# Review of a nanobody against a Puia dinghuensis sigma-70 region 2 protein

The starting design was a 116-residue nanobody (VHH) modelled against a helical face of the RNA polymerase sigma-70 region 2 domain-containing protein from Puia dinghuensis.

Target sequence: MKNQAPKPKTQQAMKEMDPYAEEQELLLALEKREVKAFLRLFKDYNDDLMIFAYSQLNNQKKAEETVQELFEELWSAGRFKEIKPPIYKFLVGELSRICESKISQ

Starting design: EVQLQASGGGLVQAGGSLRLSCAASRSISNIRLLGWYRQAPGKQRELVASIFLNGLTYYPDSVKGRFAISRDNAENTVYLQMNSLKPEDTAVYYCNTQNSVTNQFWGQGTQVTVSS

Here is the predicted structure of the unmutated complex.
Amino acid sequence: MKNQAPKPKTQQAMKEMDPYAEEQELLLALEKREVKAFLRLFKDYNDDLMIFAYSQLNNQKKAEETVQELFEELWSAGRFKEIKPPIYKFLVGELSRICESKISQ
Amino acid sequence: EVQLQASGGGLVQAGGSLRLSCAASRSISNIRLLGWYRQAPGKQRELVASIFLNGLTYYPDSVKGRFAISRDNAENTVYLQMNSLKPEDTAVYYCNTQNSVTNQFWGQGTQVTVSS
Repeated sequence: MKNQAPKPKTQQAMKEMDPYAEEQELLLALEKREVKAFLRLFKDYNDDLMIFAYSQLNNQKKAEETVQELFEELWSAGRFKEIKPPIYKFLVGELSRICESKISQ
Repeated sequence: EVQLQASGGGLVQAGGSLRLSCAASRSISNIRLLGWYRQAPGKQRELVASIFLNGLTYYPDSVKGRFAISRDNAENTVYLQMNSLKPEDTAVYYCNTQNSVTNQFWGQGTQVTVSS
């Protein structure tokens, strides 16, 4: 017999346990500037964005600064409405543009 | 530790195609980022294709539409299909695996030479 926590069985129950489970729900919360949604975005994507930035810049400090710059731009400029699912593709695309600009300098 | 063995390079005329392969010594099914890089003489190594664990791909503008990266997790192999090759694509090509900034492995390079 498994000793499990209750599993969500409906869309409403899933939202009560994890309000950001769907990308659309996360994006709507980001558009409202909810801090918890932003922290979730960072938690979900920062590690892969770091690996990708390092893959282009070959410099850990520059990679860290560049990923931080991306998140700061999204938050301060309110650019969350520009994000189209999949979020992963948008974030990698924006990060690649920033990385490319640093390589050409 | 992952050992990587790249192959498929060679001499090809401009406009031609080559397919590079990179065989891994262990499963790549959990590798977060797989990539192909190239380095021409006197230039820095540059990324030319990436594929993430979730299947998302990335290409810089210089190769977008001409190069395609793919992964075959069952064969532990990463591929780079290179089409419409140009003399400026001449370089040594390397494959790479990354699971973190500090956990990465490189294959030996394979020479690609594109004649005009």

All structures were computer models, and all effects on binding were predicted from them rather than measured. Numbering is sequential along each chain, not by an antibody scheme.

In CDR1, R32 formed a salt bridge with target D48, and L33 lay against target I51 and F52. In CDR2, the binder's own F52, with L56 and Y58, covered a largely hydrophobic patch around target F52, Y88 and V92. In CDR3, Q98 met target I51, and V101 rested on target M50, Y54 and Q60. Framework Y37 and L47 touched target S55 and Q56, respectively.

Mutant 1. L33->Q/Y58->L was predicted to be strongly unfavorable for binding relative to the starting design. Binder L33 had supplied a nonpolar contact, while Y58 had hydrogen-bonded to target Q56 and E100, which leucine cannot do. The mutant could not be placed reliably, and either loss may have been responsible.

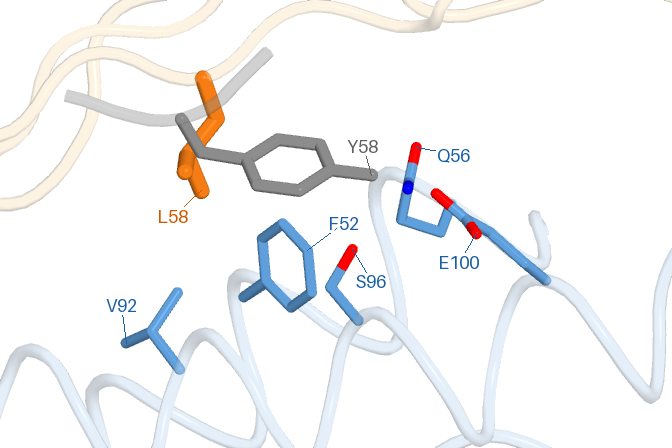
Binder Y58->L near target F52, Q56, V92, S96 and E100, with the old side chain gray, the new one orange and target residues blue. Here and below, any dashes link polar atoms that lie close in one sampled model; only those that persist from model to model count as bonds in the text.

Mutant 2. The change F52->L/S100->A/Q104->T made the predicted hold on the target much looser. Binder F52 had nestled against target F52, Y88 and V92, whereas CDR3 residues S100 and Q104 only grazed the target. No dependable pose emerged, but loss of the aromatic ring seemed the likeliest cause.

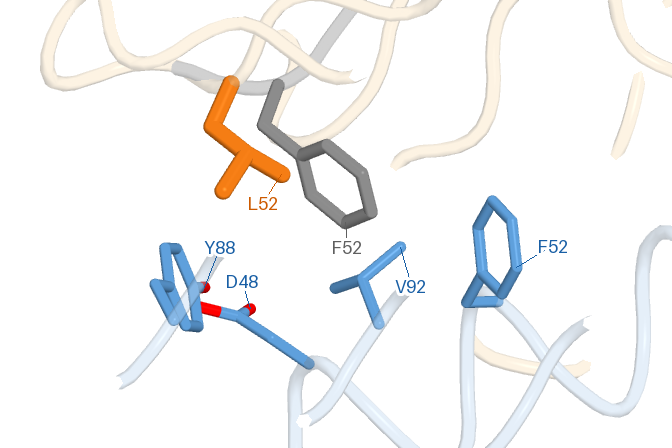
Binder F52->L beside target D48, F52, Y88 and V92.

Mutant 3. Predicted affinity after L33->D/L56->H was sharply reduced. Aspartate put a charge where binder L33 had met hydrophobic side chains, and histidine brought polarity to the contact with target Y88, K89 and V92. Both could be costly to bury, though the new geometry was uncertain.

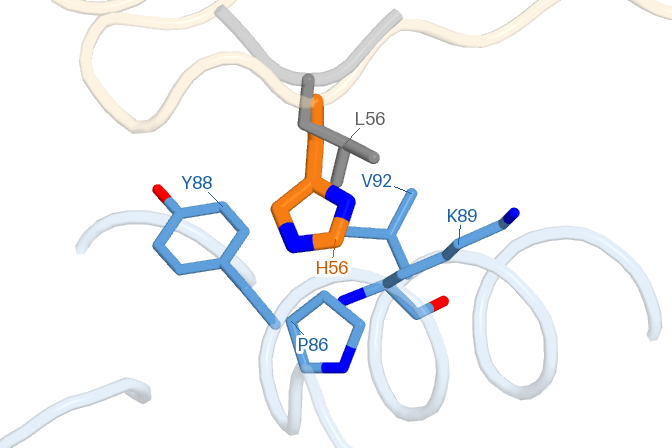
Binder L56->H, laid onto the earlier pose, with target P86, Y88, K89 and V92.

Mutant 4. Taken together, F52->Y/Y58->F appeared to disfavor binding heavily in the model, and no clear pose was found. The first change added a hydroxyl at the hydrophobic patch, and the second removed the hydroxyl suited to bonding with target Q56 and E100. Keeping both rings was evidently not enough.

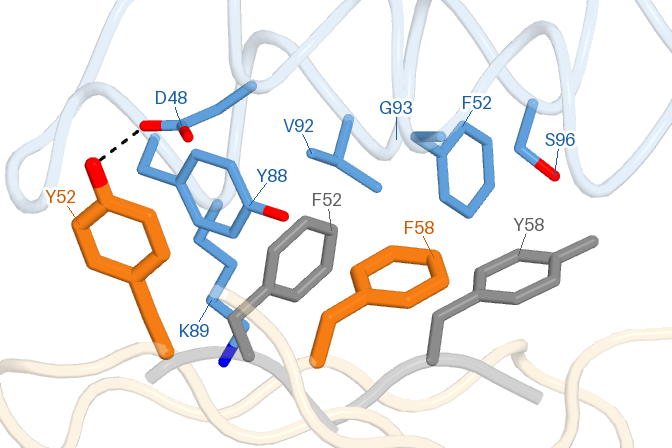
Binder F52->Y/Y58->F with target D48, F52, Y88, K89, V92, G93 and S96.

Mutant 5. L56->Y/Q98->M raised predicted affinity, and this mutant became the current lead. Binder Q98 had contacted only target I51, while the flexible, nonpolar methionine also reached Y54 and S55. Binder Y56 kept target K89 and V92 but lost Y88 in this model. The broader CDR3 packing plausibly helped, although neither change was tested alone.

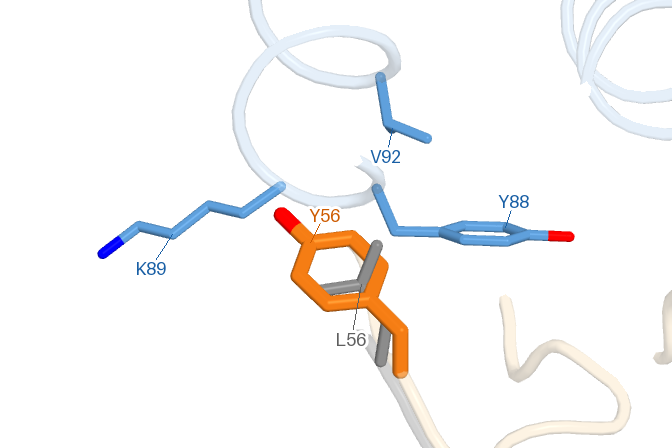
Binder L56->Y beside target Y88, K89 and V92.

Mutant 6. With R32->W/V101->I in place, the binder was predicted to fall far short of the current lead. There, binder R32 paired with target D47 and D48, salt bridges that tryptophan cannot make. That loss seemed more serious than one extra carbon at binder position 101, but there was no trustworthy pose to check.

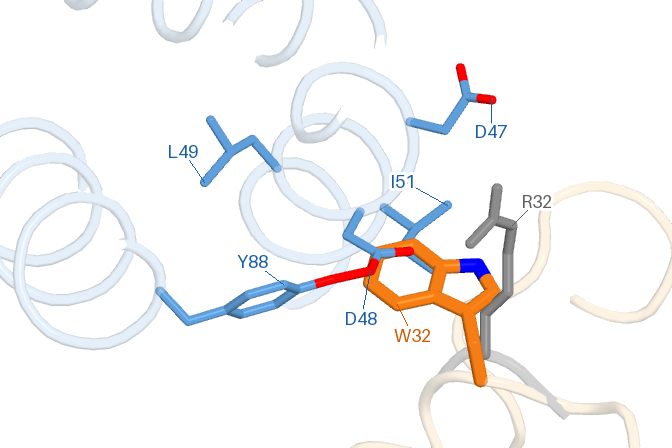
Binder R32->W, laid onto the earlier pose, with target D47, D48, L49, I51 and Y88.

Mutant 7. R32->T/F52->K was computed to be very unfavorable for binding and left the placement unresolved. Threonine gave up the same salt bridges, and lysine put a charge where the binder's ring had met target F52, Y88 and V92. Either could have undermined the interface.

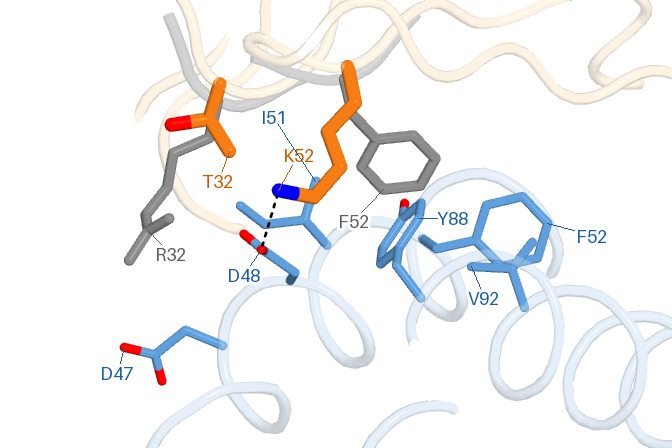
Binder R32->T/F52->K with target D47, D48, I51, F52, Y88 and V92.

Mutant 8. The change S50->D/V101->I made the predicted hold tighter, and both were carried forward. In CDR2, S50 had only brushed target F52, whereas D50 hydrogen-bonded to target S55, which binder L47 now touched too. Binder I101 kept valine's partners, target M50, Y54 and Q60, perhaps filling the space better. Its presence here also pointed to R32->W as the problem in mutant 6.

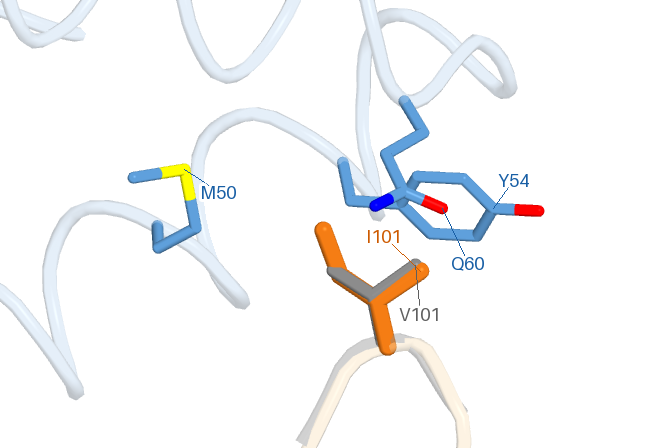
Binder V101->I beside target M50, Y54 and Q60.

Mutant 9. Predicted affinity after Y56->L/T57->K/N103->D improved, making this the current lead. The restored binder L56 contacted target Y88, K89 and V92, as tyrosine had in the preceding lead. Binder positions 57 (CDR2) and 103 (CDR3) had no steady target contact before or after, so the contacts did not explain the gain.

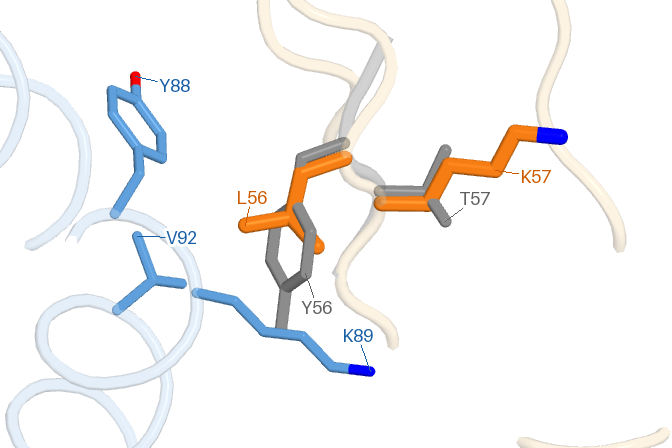
Binder Y56->L/T57->K with target Y88, K89 and V92.

Mutant 10. As a set, N54->F/I101->F/Q104->I appeared to disfavor binding in the model. Binder F101 extended its reach to target A63 and E64, I104 settled against target Y54, and L33 regained target F52. In CDR2, however, F54 lost the contact that N54 had made with target Y88. That loss may have mattered, and the added packing did not yield a better design.

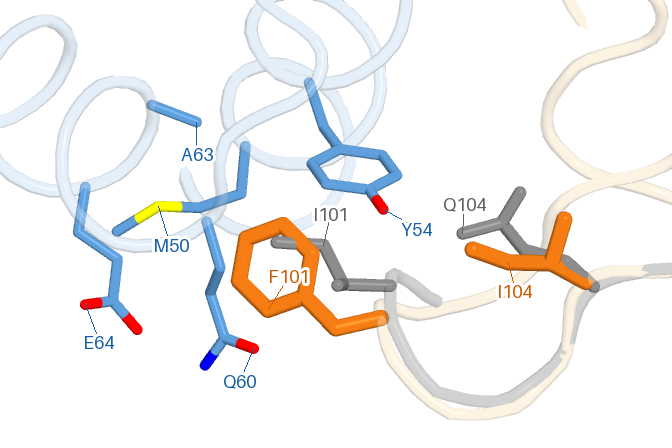
Binder I101->F/Q104->I with target M50, Y54, Q60, A63 and E64.

Mutant 11. F52->L/S100->T/I101->L lowered predicted affinity greatly. Binder L52 still touched target F52 but no longer reached Y88 or V92, and binder Y58 lost its hydrogen bond to target Q56. In CDR3, T100 remained marginal and L101 added target I51, so the damage probably came from the thinner packing in CDR2.

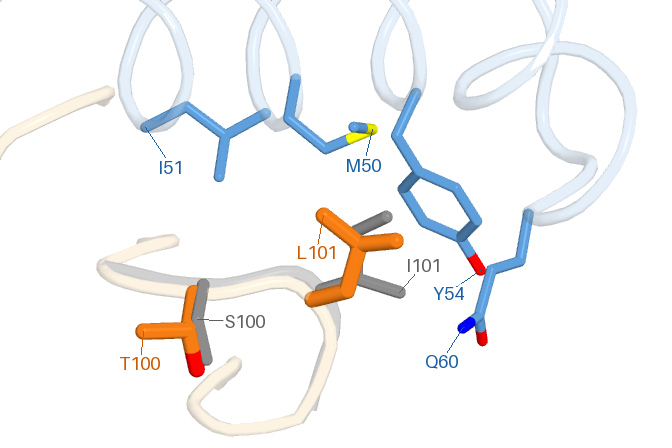
Binder S100->T/I101->L with target M50, I51, Y54 and Q60.

Mutant 12. With F52->L/Y58->D in place, the binder was predicted to trail the current lead by a wide margin. Both CDR2 rings that had covered target F52 were gone, and the short aspartate may have been repelled by target E100, formerly a hydrogen-bond partner. The model settled on no firm arrangement.

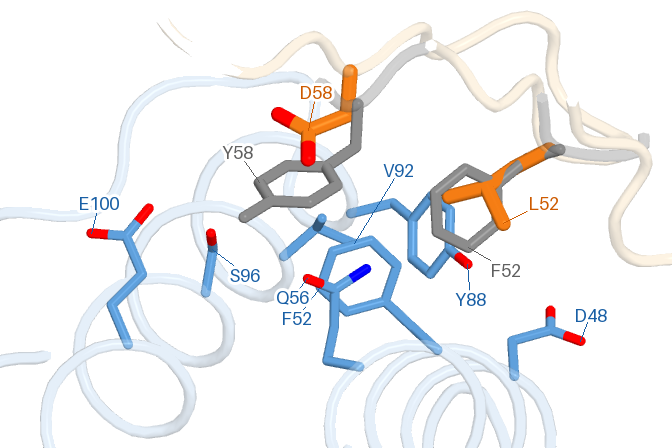
Binder F52->L/Y58->D with target D48, F52, Q56, Y88, V92, S96 and E100.

Mutant 13. R32->N/L33->F/I101->K was predicted to be highly unfavorable for binding. It removed the charge that paired with target D48, added bulk beside target I51, and put lysine where isoleucine had lain on target M50 and Y54. Without a reliable pose, these possible costs could not be separated.

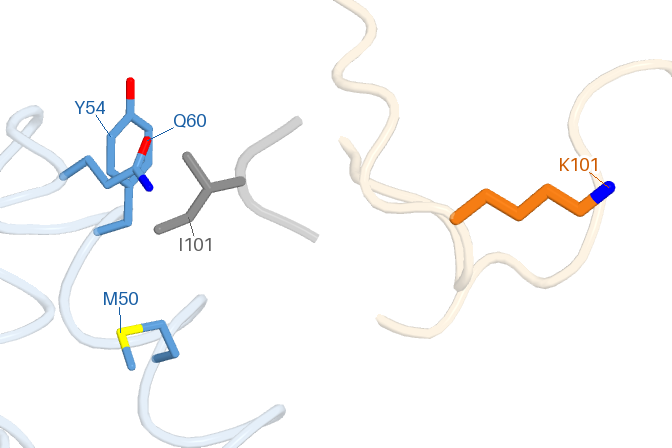
Binder I101->K, laid onto the earlier pose, with target M50, Y54 and Q60.

Mutant 14. The change L33->F/F52->L/I101->V left the predicted hold far looser and the pose in doubt. Valine had served at binder position 101 in earlier leads, so suspicion fell more on the missing ring at 52 or on crowding of target I51 by binder F33.

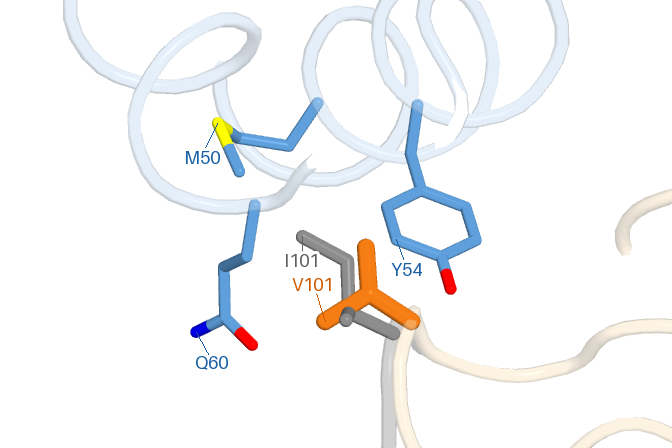
Binder I101->V beside target M50, Y54 and Q60.

Mutant 15. Computed affinity after R32->E/S100->G was greatly reduced. Glutamate reversed the charge facing target D48, probably turning attraction into repulsion. Binder S100 had scarcely met target I51, though glycine could have loosened CDR3. No convincing pose was available to confirm either idea.

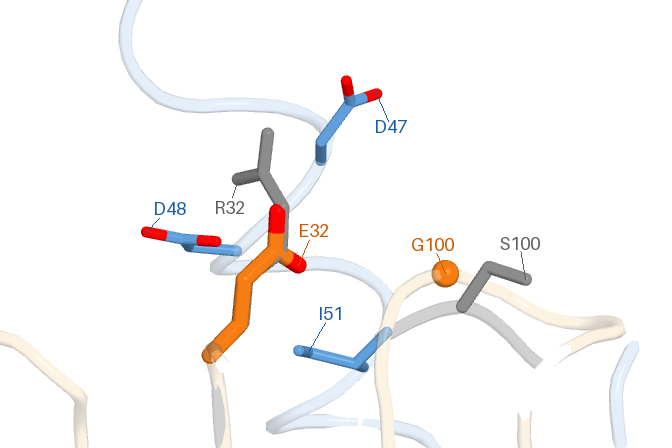
Binder R32->E/S100->G, laid onto the earlier pose, with target D47, D48 and I51.

Mutant 16. Together, L56->Y/Q104->D appeared to disfavor binding severely in the model, which gave no settled placement. Binder L56 had covered target Y88, K89 and V92, while Q104 only skimmed target Y54. Earlier leads had tolerated tyrosine, so the cause may have been the new charge next to binder D103, or tyrosine's altered surroundings.

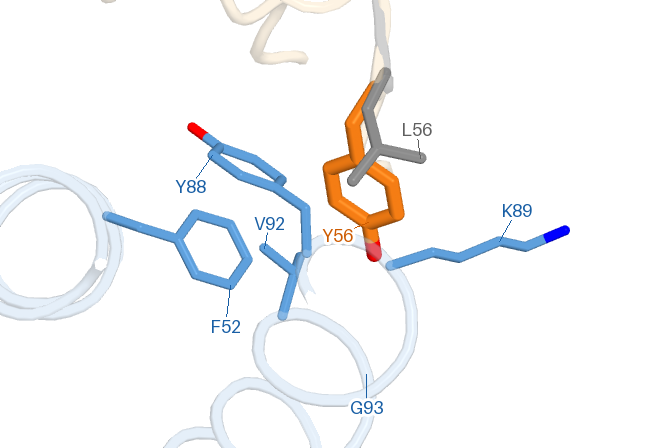
Binder L56->Y, laid onto the earlier pose, with target F52, Y88, K89, V92 and G93.

The best design overall was mutant 9, which carried S50->D/T57->K/Q98->M/V101->I/N103->D and was predicted to bind far better than the start, with a confidently modelled interface.

Final design: EVQLQASGGGLVQAGGSLRLSCAASRSISNIRLLGWYRQAPGKQRELVADIFLNGLKYYPDSVKGRFAISRDNAENTVYLQMNSLKPEDTAVYYCNTMNSITDQFWGQGTQVTVSS

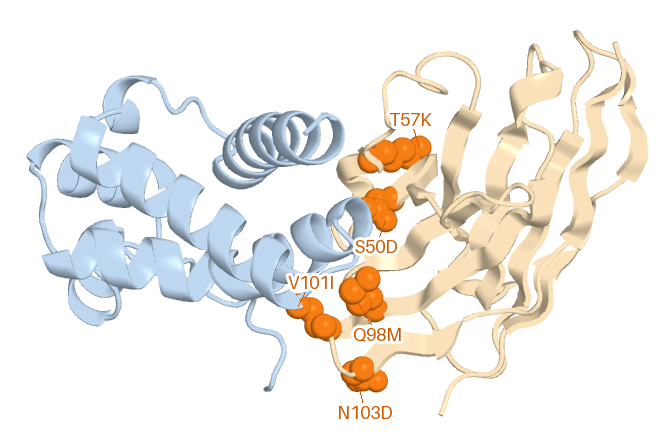
The final complex, with the target pale blue, the binder pale orange and side chains that differ from the start as orange spheres.

On this target, the predictions favored a positive charge at binder position 32, facing target D48, and leucine at 33, against target I51. In CDR2 they favored phenylalanine at 52 and leucine at 56 over the patch of target F52, Y88 and V92, with tyrosine at 58 bonding to target Q56 and E100. The gains, all from combined changes, came with a hydrogen-bond acceptor at binder 50 for target S55, and with methionine at 98 and isoleucine at 101 around target Y54. Binder K57 and D103 accompanied a gain without a visible role.

The predictions argued against replacing binder R32, L33, F52 or Y58. Every mutant that did so fared far worse, even with conservative substitutions, although none altered just one position. Extra bulk at binder 54, 101 and 104 together was also disfavored, despite the added contacts.